# Shaping a nanobody against a phytanoyl-CoA dioxygenase family protein

The target is a phytanoyl-CoA dioxygenase family protein from Oxalobacteraceae.

Target sequence: GSGLHWDVSLAQPMPDKFQGLLYLTDCGHRDGAFHCVPGFHRQLADWLQQLPAGANPRETAEKTLVPQAVPGNAGDFVIWHQALPHCATPNYGNKPRIVQYLTYIPDEHSDHEVWI

Starting nanobody, numbered sequentially along the chain: EVQLQESGGGLVQAGGSLRLSCAASGSTSGIILMGWYRQAPGKQREVVAVIILGSTIYYVDSVKGRFTISRDNAKNTVYLQMNSLKPEDTAVYYCNVRRADELTGGEWGKGTLVTVSS

The predicted pose of the binder on its target:
Amino acid sequence: GSGLHWDVSLAQPMPDKFQGLLYLTDCGHRDGAFHCVPGFHRQLADWLQQLPAGANPRETAEKTLVPQAVPGNAGDFVIWHQALPHCATPNYGNKPRIVQYLTYIPDEHSDHEVWI
Amino acid sequence: EVQLQESGGGLVQAGGSLRLSCAASGSTSGIILMGWYRQAPGKQREVVAVIILGSTIYYVDSVKGRFTISRDNAKNTVYLQMNSLKPEDTAVYYCNVRRADELTGGEWGKGTLVTVSS
């Protein structure tokens, strides 16, 4: 399956945009749940500055960061900042994983209106 | 440290309407999602409608065309207008709010009961 990644440019500063998914079925730790590195979106800028010269940030993230499962029940939303690295892992359970992805951009917002 | 005050529940006949309100107070900066979930007796809590960043809206299929979610940012209040109510809409309705760094969960209201009689 796809490894830990971002779906967006890592160019700084990153705008405050969010992605999400809705679990349509119960999804436990081994059922292909959403995985991420919780809180890493707040560390991304500093982490990028500390990379060795010439290092590829996406390759480095895949090799060095450890994702954690975010399990959920049917009807649960997971919402994350676009700077949060994430992935899905293989579904080792015996239930199908069914999710609905949501992508949203605050059209009328300024960053201050959303975060204040 | 967000406090949620829900109102608007009650008993209504099938085909009727109710308007739920949920006012958020306290540490409300950074809230990105406000929404409504419901729990019928003996069932798991399910999403009804959410509004994200003021304009992106999701509804569960069973309420599309009948329910409308809206948000008053000045009052930090989310509303659920429920029209054409059915007995299967009977449930305790919960308000939920989340900040950007709350992947799931967030803050929950205590719930308001909606009973739709046939």

Every structure and effect described here comes from a computed prediction, not a measurement.

## The CDR loops and the target's strands

How does L33->F, in the binder's CDR1, affect the favourability of binding?

Result: Predicted binding is about the same. The starting design has no reliable placement on the target. In the mutant, F33 rests against target F77 and I79, a reasonable hydrophobic match that brings no clear gain. The starting sequence remains the working design.

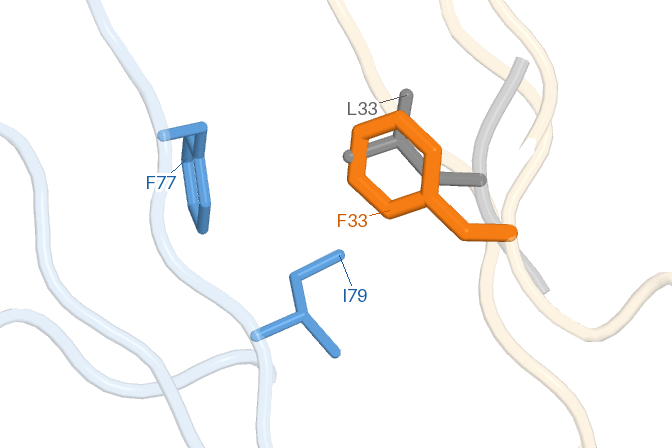
L33->F beside target F77 and I79, with the old side chain gray, the new one orange and target residues blue. Each close-up shows one of several predicted models, with close polar atoms joined by dashes; the text goes by what most predictions agree on, which may be fewer bonds.

If S55->H in CDR2 and L103->Y and T104->I in CDR3 were made, would binding suffer?

Result: No, it is predicted to improve. Binder H55 meets target Y104 and P106, hydrogen bonding to the latter's backbone. Binder Y103 lies against target C36, P38, W80 and L84, hydrogen bonds to the G39 backbone and pairs backbone to backbone with I79. Binder I104 contacts target Y23, V70, D76 and V78. Covering this largely nonpolar surface probably helps, though no single swap can take the credit. All three enter the working design.

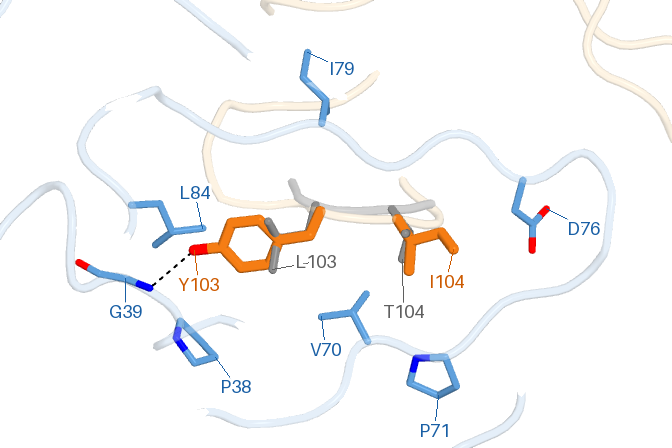
L103->Y and T104->I with target P38, G39, V70, D76, I79 and L84.

Does pairing I57->T in CDR2 with D101->P in CDR3 improve binding, or is it a liability?

Result: It is a predicted liability. Binder I57 touches target Y104, whereas the smaller threonine finds no lasting partner. Proline reaches target H41 but cannot replace the aspartate's salt bridge to target R42. Binder Y58 also loses target L102. Any of these losses could matter, and neither swap is kept.

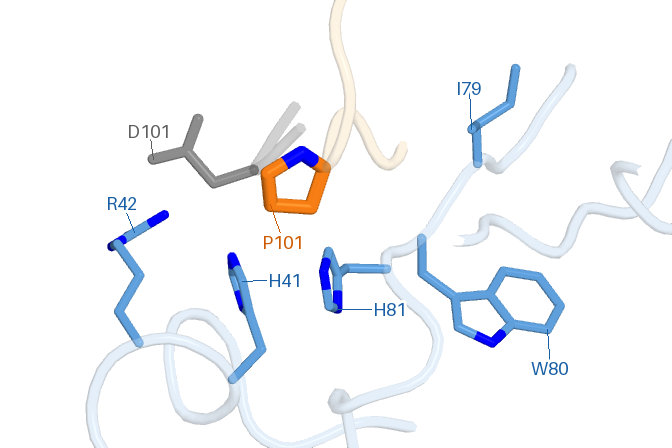
D101->P near target H41, R42 and W80.

What is the binding verdict on Y103->S in CDR3?

Result: Unfavourable, with much weaker binding predicted. The mutant has no dependable docked position. Serine is small and polar, so it probably cannot cover the patch around target C36 and L84 as tyrosine does. This lone swap marks binder position 103 as important, and Y103 stays.

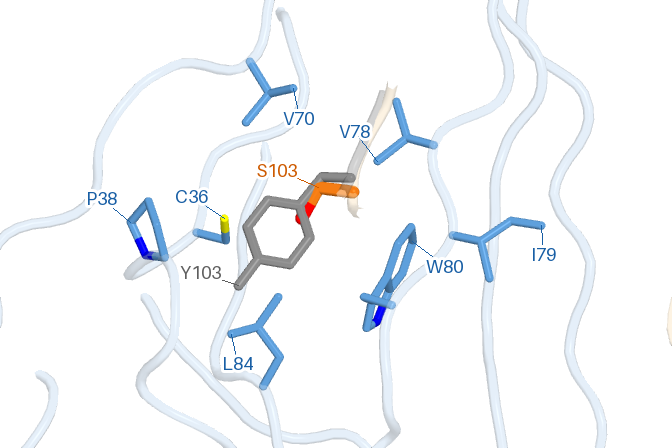
Y103->S with target C36, P38, I79, W80 and L84.

Are L33->F in CDR1, I57->L in CDR2 and E102->N in CDR3 worth making together?

Result: Not for binding, as no real change is expected. Binder position 33 adds target F77 to its I79 contact, and position 57 moves from target Y104 to F77 and L102. Binder position 102 only grazes target I79 either way. Meanwhile, binder V50, I52 and Y103 lose target F77, I79 and W80, respectively. Gains and losses may cancel, and the working design stands.

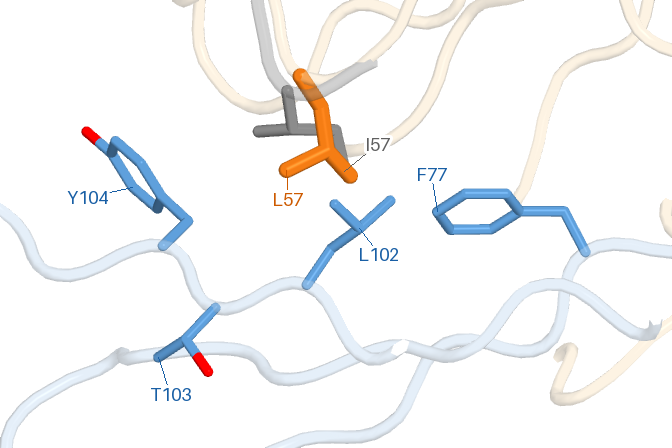
I57->L with target F77, L102 and Y104.

How does R98->Q in CDR3 affect the favourability of binding?

Result: It is predicted to go up. Arginine hydrogen bonds to the backbone of target F77, while glutamine merely brushes F77 and I79. The new contacts lie elsewhere: binder I32 meets target I79, framework Y37 hydrogen bonds to the target G75 backbone, and binder D101 hydrogen bonds to target H41. Binder Y103 loses target W80. A shorter, uncharged side chain may let its neighbours settle closer. Q98 is carried forward.

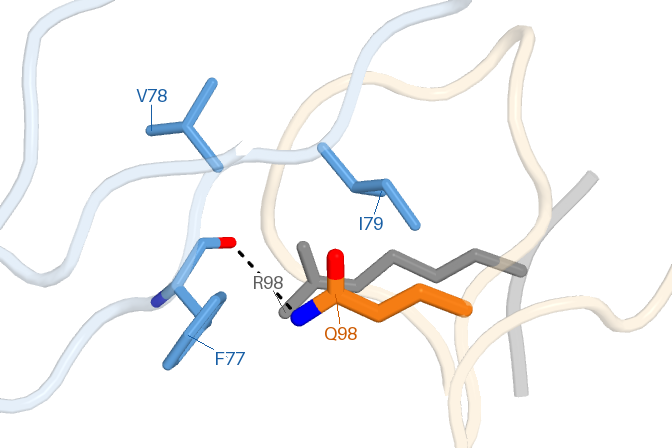
R98->Q beside target F77, V78 and I79.

## CDR2 and the patch around target C36

Would binding suffer with G54->R and Y58->G in CDR2 plus Y103->V in CDR3?

Result: Yes, it is predicted to suffer badly. In the working design, G54 has no regular partner, Y58 lies on target L22, F77 and Q100, and Y103 covers target C36, P38 and L84. The mutant cannot be placed reliably. Removing two aromatic rings may be too costly, but the swaps' effects cannot be separated here. None is kept.

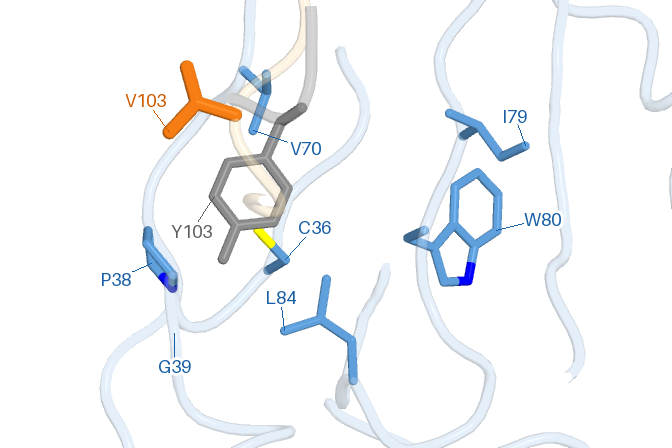
Y103->V with target C36, P38, G39, I79 and L84.

Does Y58->G alone improve binding, or is it a liability?

Result: It is a liability in this prediction. Glycine gives up the ring's contacts with target L22, F77 and Q100 and scarcely reaches target I116. The binder shifts, and its Y103 loses target C36. The ring seems to steady this arrangement, so the working design retains it.

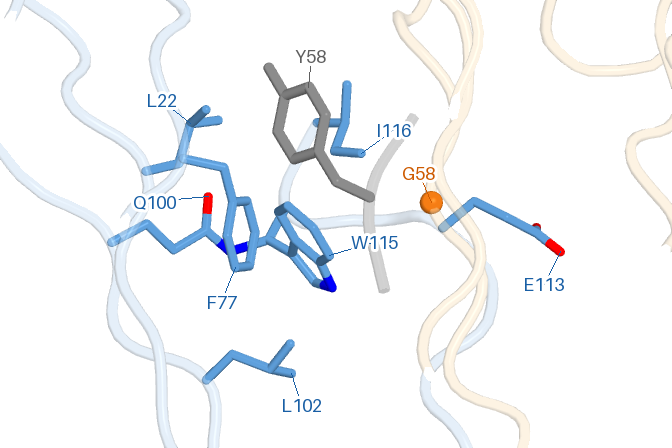
Y58->G with target L22, F77, Q100 and I116.

What is the verdict on Y103->V with G106->K, both in CDR3?

Result: Favourable, with stronger binding predicted. Valine keeps target C36 and the backbone bond to I79, trading P38, G39 and L84 for V70. Binder position 106 has no lasting contact before or after. Binder V47 gains target G75, binder I52 gains target F77, and binder Q98 hydrogen bonds to the target I79 backbone. However, binder D101 loses its bonds to target H41 and R42, and binder I104 loses target Y23. Valine's preference for extended backbones may suit pairing with a strand, though its effect is not isolated. Both swaps join the working design.

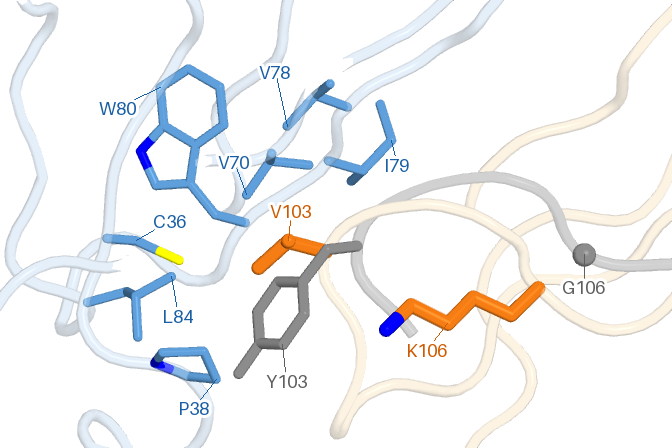
Y103->V and G106->K with target C36, V70, V78 and I79.

## The surface from target F18 to V70

Is it worth making L33->K in CDR1 with A100->T and I104->E in CDR3?

Result: Probably not, since predicted binding falls steeply. Binder L33 sits on target F77, binder A100 skims target H41, and binder I104 rests on target V70 and D76. The mutant finds no convincing position and is set aside. Burying lysine against a ring, or putting glutamate beside an aspartate, could each be costly.

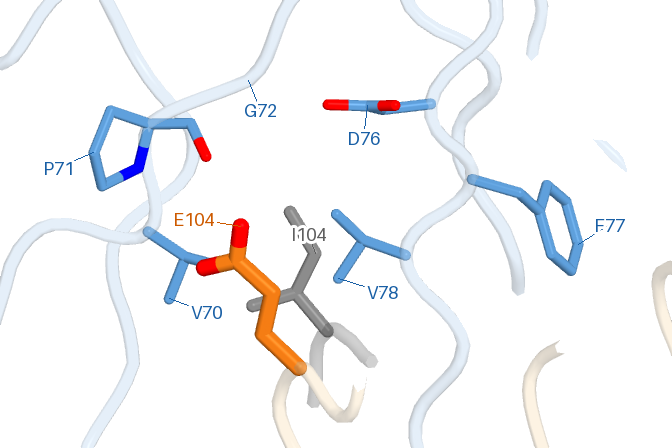
I104->E near target V70, D76 and V78.

How do H55->S in CDR2 and Q98->R and V103->L in CDR3 affect the favourability of binding?

Result: It is predicted to go down sharply. All three restore starting residues, and the placement becomes uncertain again. Binder H55 has no persistent contact by now, whereas Q98 and V103 both hydrogen bond to the target I79 backbone. That makes the CDR3 swaps the likelier causes. The working design is unchanged.

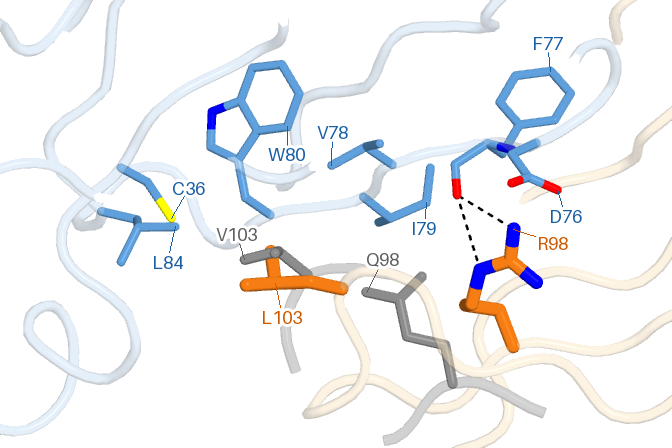
V103->L and Q98->R with target C36, F77, V78 and I79.

If L53->Y in CDR2 were combined with D101->E and V103->A in CDR3, would binding suffer?

Result: Yes, severely, according to the prediction. Binder L53 contacts target F18, while binder D101 only skirts target H41 and R42. Alanine may be too short to span target C36 and V70 as valine does, and tyrosine may crowd target F18. With no trustworthy docked structure, both ideas remain guesses. The mutant is dropped.

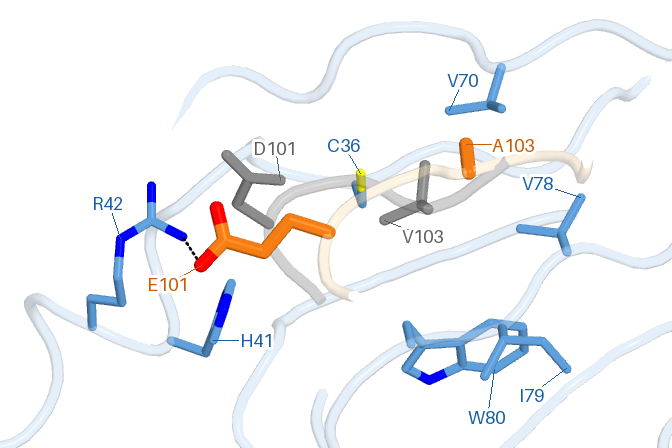
V103->A and D101->E with target C36, H41, R42 and V70.

Do A100->V and I104->L in CDR3 improve binding, or are they a liability?

Result: They are a large predicted liability. Binder position 100 moves from a faint touch on target H41 to contact with F18, while position 104 keeps target V70 but loses D76. The binder shifts, bringing its T56 onto target Y104 and restoring its D101 salt bridge to target R42. Binder V103, however, loses target C36 and the backbone bond to I79, which may outweigh those gains. Neither swap is kept.

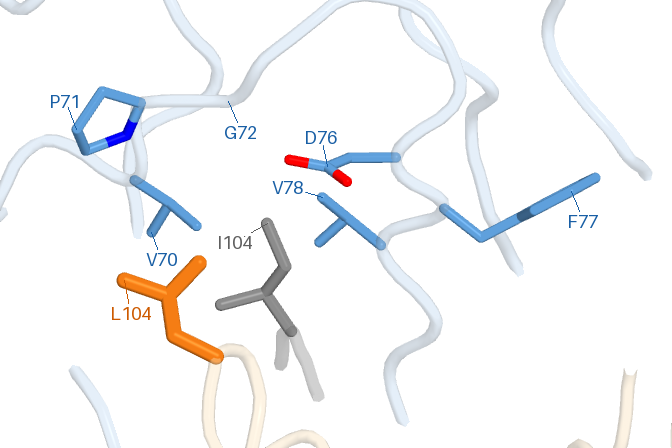
I104->L beside target V70, D76 and V78.

What is the binding verdict on I32->F in CDR1 with A100->P in CDR3?

Result: Unfavourable, with far weaker binding expected. Binder I32 fits against target F18 and I79, and binder A100 hardly reaches target H41. A ring may be too bulky at the first site, or proline may constrain CDR3 awkwardly. The mutant has no well-defined placement and is not adopted.

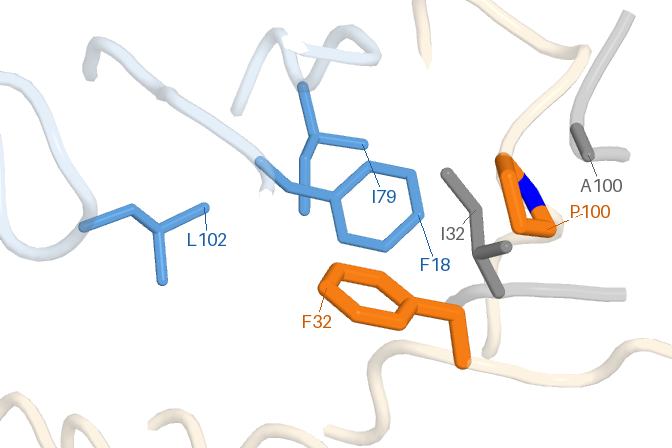
I32->F and A100->P with target F18, I79 and L102.

Are I52->L and L53->F in CDR2 worth making alongside V103->A in CDR3?

Result: Probably not, as a large fall in binding is predicted. Binder I52 covers target F77 and I79, L53 meets target F18, and V103 spans target C36 and V70. Every replacement is nonpolar, yet no reliable complex emerges, suggesting that size and shape matter too. The working design stays.

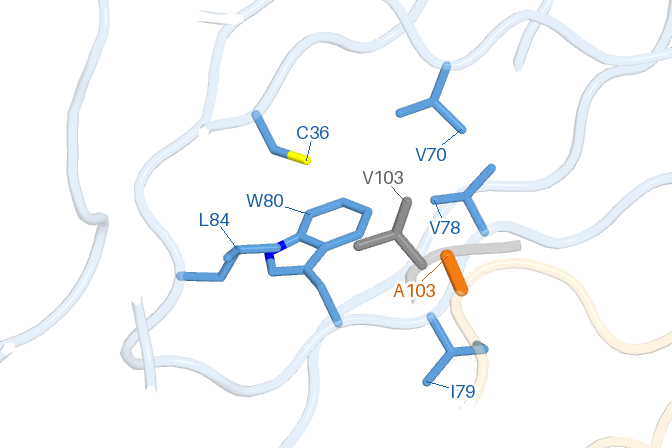
V103->A with target C36, V70 and I79.

How is the favourability of binding affected by I52->H in CDR2 with D101->Q and V103->Y in CDR3?

Result: It drops greatly in the prediction. The mutant cannot be positioned with confidence. Histidine brings polarity where isoleucine covers target F77 and I79, while binder D101 has little contact to lose. Tyrosine at 103 serves in an earlier working design, so H52 is a plausible cause, although the ring may no longer fit. No swap is retained.

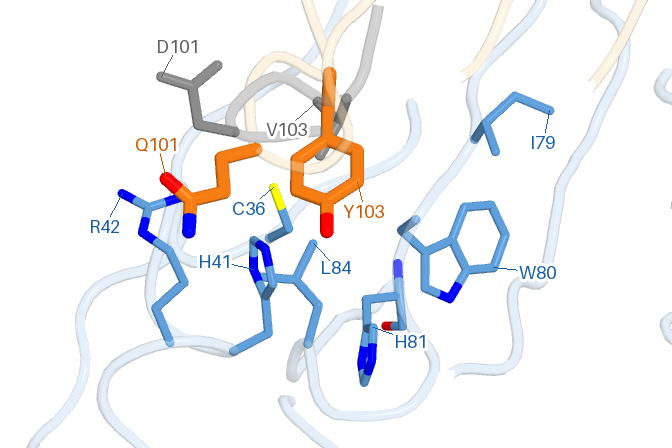
V103->Y and D101->Q laid onto the earlier design's pose, with target C36, H41, R42 and I79.

Would binding suffer with I32->L in CDR1 and A100->L and I104->Q in CDR3?

Result: Yes, a heavy loss is predicted. Binder L32 keeps target F18 but loses I79, binder L100 reaches target F18, and binder Q104 leaves target V70 and D76. Binder L33 gains target I79, and K106 forms a salt bridge with target D76. Against that, binder Q98 lets go of target I79 and V103 loses target C36. The new contacts apparently cannot offset a loosened CDR3, and the mutant is discarded.

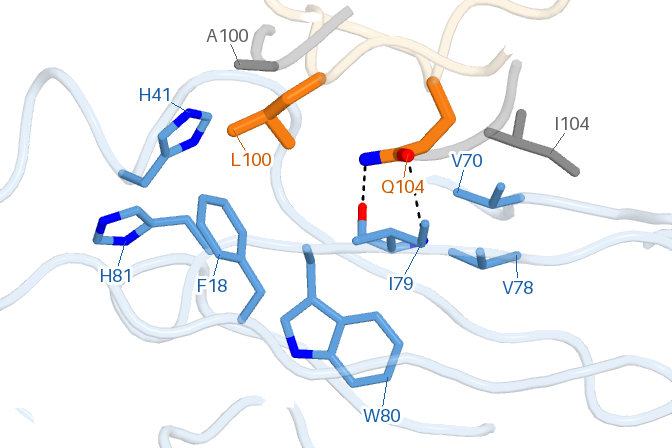
I104->Q and A100->L with target F18, H41, V70 and I79.

## Around target F77

Does V50->R in CDR2, with D101->Q and V103->M in CDR3, improve binding or act as a liability?

Result: The combination is a serious predicted liability. Methionine keeps valine's contacts and adds target V78, while binder Q101 has no stable partner. Binder position 50 trades contact with target F77 for a hydrogen bond to the G75 backbone. The binder shifts: its Y37 bonds to target D76 instead of G75, and its Y58 gains target L24 and G75. Binder I32 loses target F18 and I52 loses target I79, so disturbed hydrophobic packing may explain the fall. The working design stands.

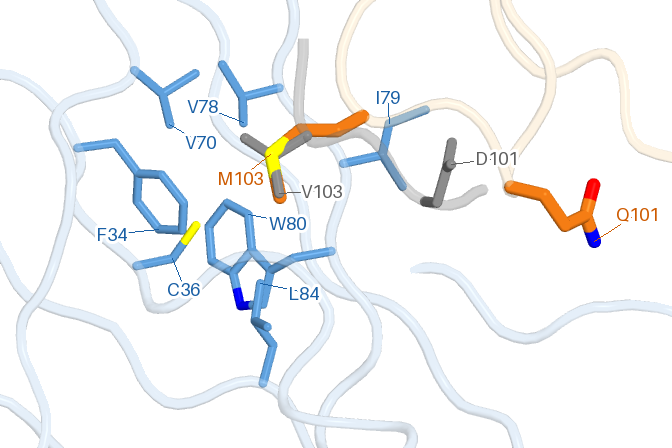
V103->M and D101->Q with target C36, V70, V78 and I79.

What is the verdict on L33->F in CDR1, Y58->G in CDR2 and A100->R in CDR3?

Result: Favourable, with stronger binding expected. Binder F33 adds target I79 to its F77 contact. Where alanine only grazes target H41, arginine forms a salt bridge with target D16 and lies against F18. Binder G58 gives up target L22 and F77 and just brushes V114 and I116, but neighbouring binder I57 now pairs its backbone with target H112 and V114. Binder V47 gains target I116, while Q98 loses its packing against target I79 but keeps the hydrogen bond.

Removing the tyrosine may make room for the backbone pairing. Yet in earlier designs Y58->G alone hurts and L33->F alone is neutral, so context appears to matter and no swap earns sole credit. All three are kept.

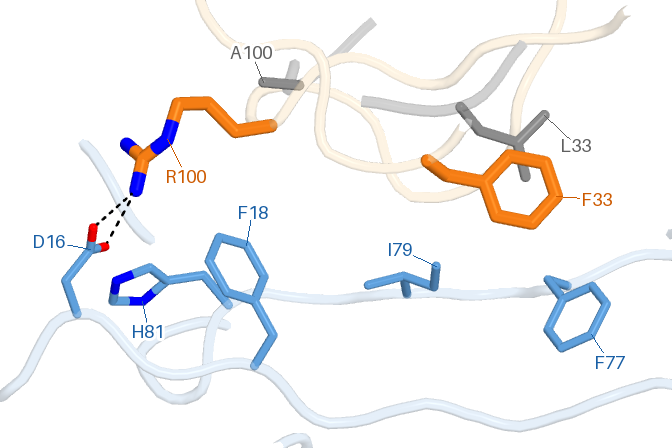
A100->R and L33->F with target D16, F18, F77 and I79.

## The whole interface

This last mutant is the best design overall, with a confidently modelled interface and far better predicted binding than the start. It carries L33->F, S55->H, Y58->G, R98->Q, A100->R, L103->V, T104->I and G106->K.

Final sequence: EVQLQESGGGLVQAGGSLRLSCAASGSTSGIIFMGWYRQAPGKQREVVAVIILGHTIGYVDSVKGRFTISRDNAKNTVYLQMNSLKPEDTAVYYCNVQRRDEVIGKEWGKGTLVTVSS

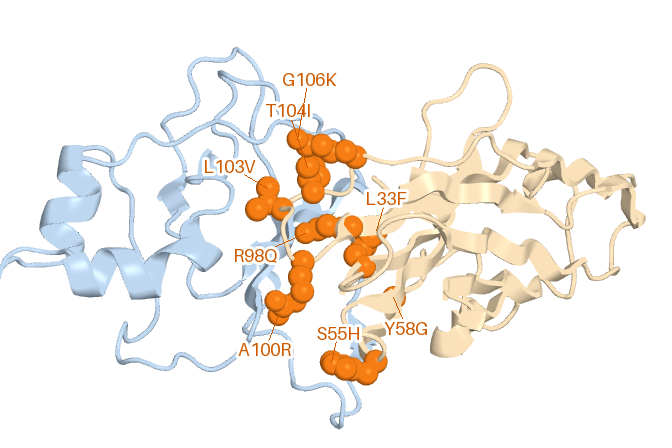
The final complex, with the target pale blue, the binder pale orange and side chains that differ from the start as orange spheres.

The predictions favour a closely fitted nonpolar surface over target F18, F77 and I79, supplied by binder I32, F33, V50, I52 and L53. In CDR3, they prefer glutamine to arginine at 98, with Q98 and V103 both hydrogen bonding to the target I79 backbone. Position 103 appears to need enough nonpolar bulk to cover target C36, from valine or, in an earlier setting, tyrosine. Isoleucine at 104 suits the surface at target V70 and D76.

Around that centre, the favoured design places R100 against target D16 and pairs the I57 backbone with target H112 and V114, with glycine next door at 58. The framework contributes too: Y37 and V47 meet target G75, Q44 hydrogen bonds to target D26, and K64 lies on target W115.

The clearest thing to avoid is serine at binder position 103. The predictions also disfavour mutants that put charged or polar side chains at 33, 50, 52 or 104, or proline at 100 or 101, though those swaps come only in combinations. Even exchanges among nonpolar residues deserve caution, especially if they disturb CDR3's backbone pairing with target I79.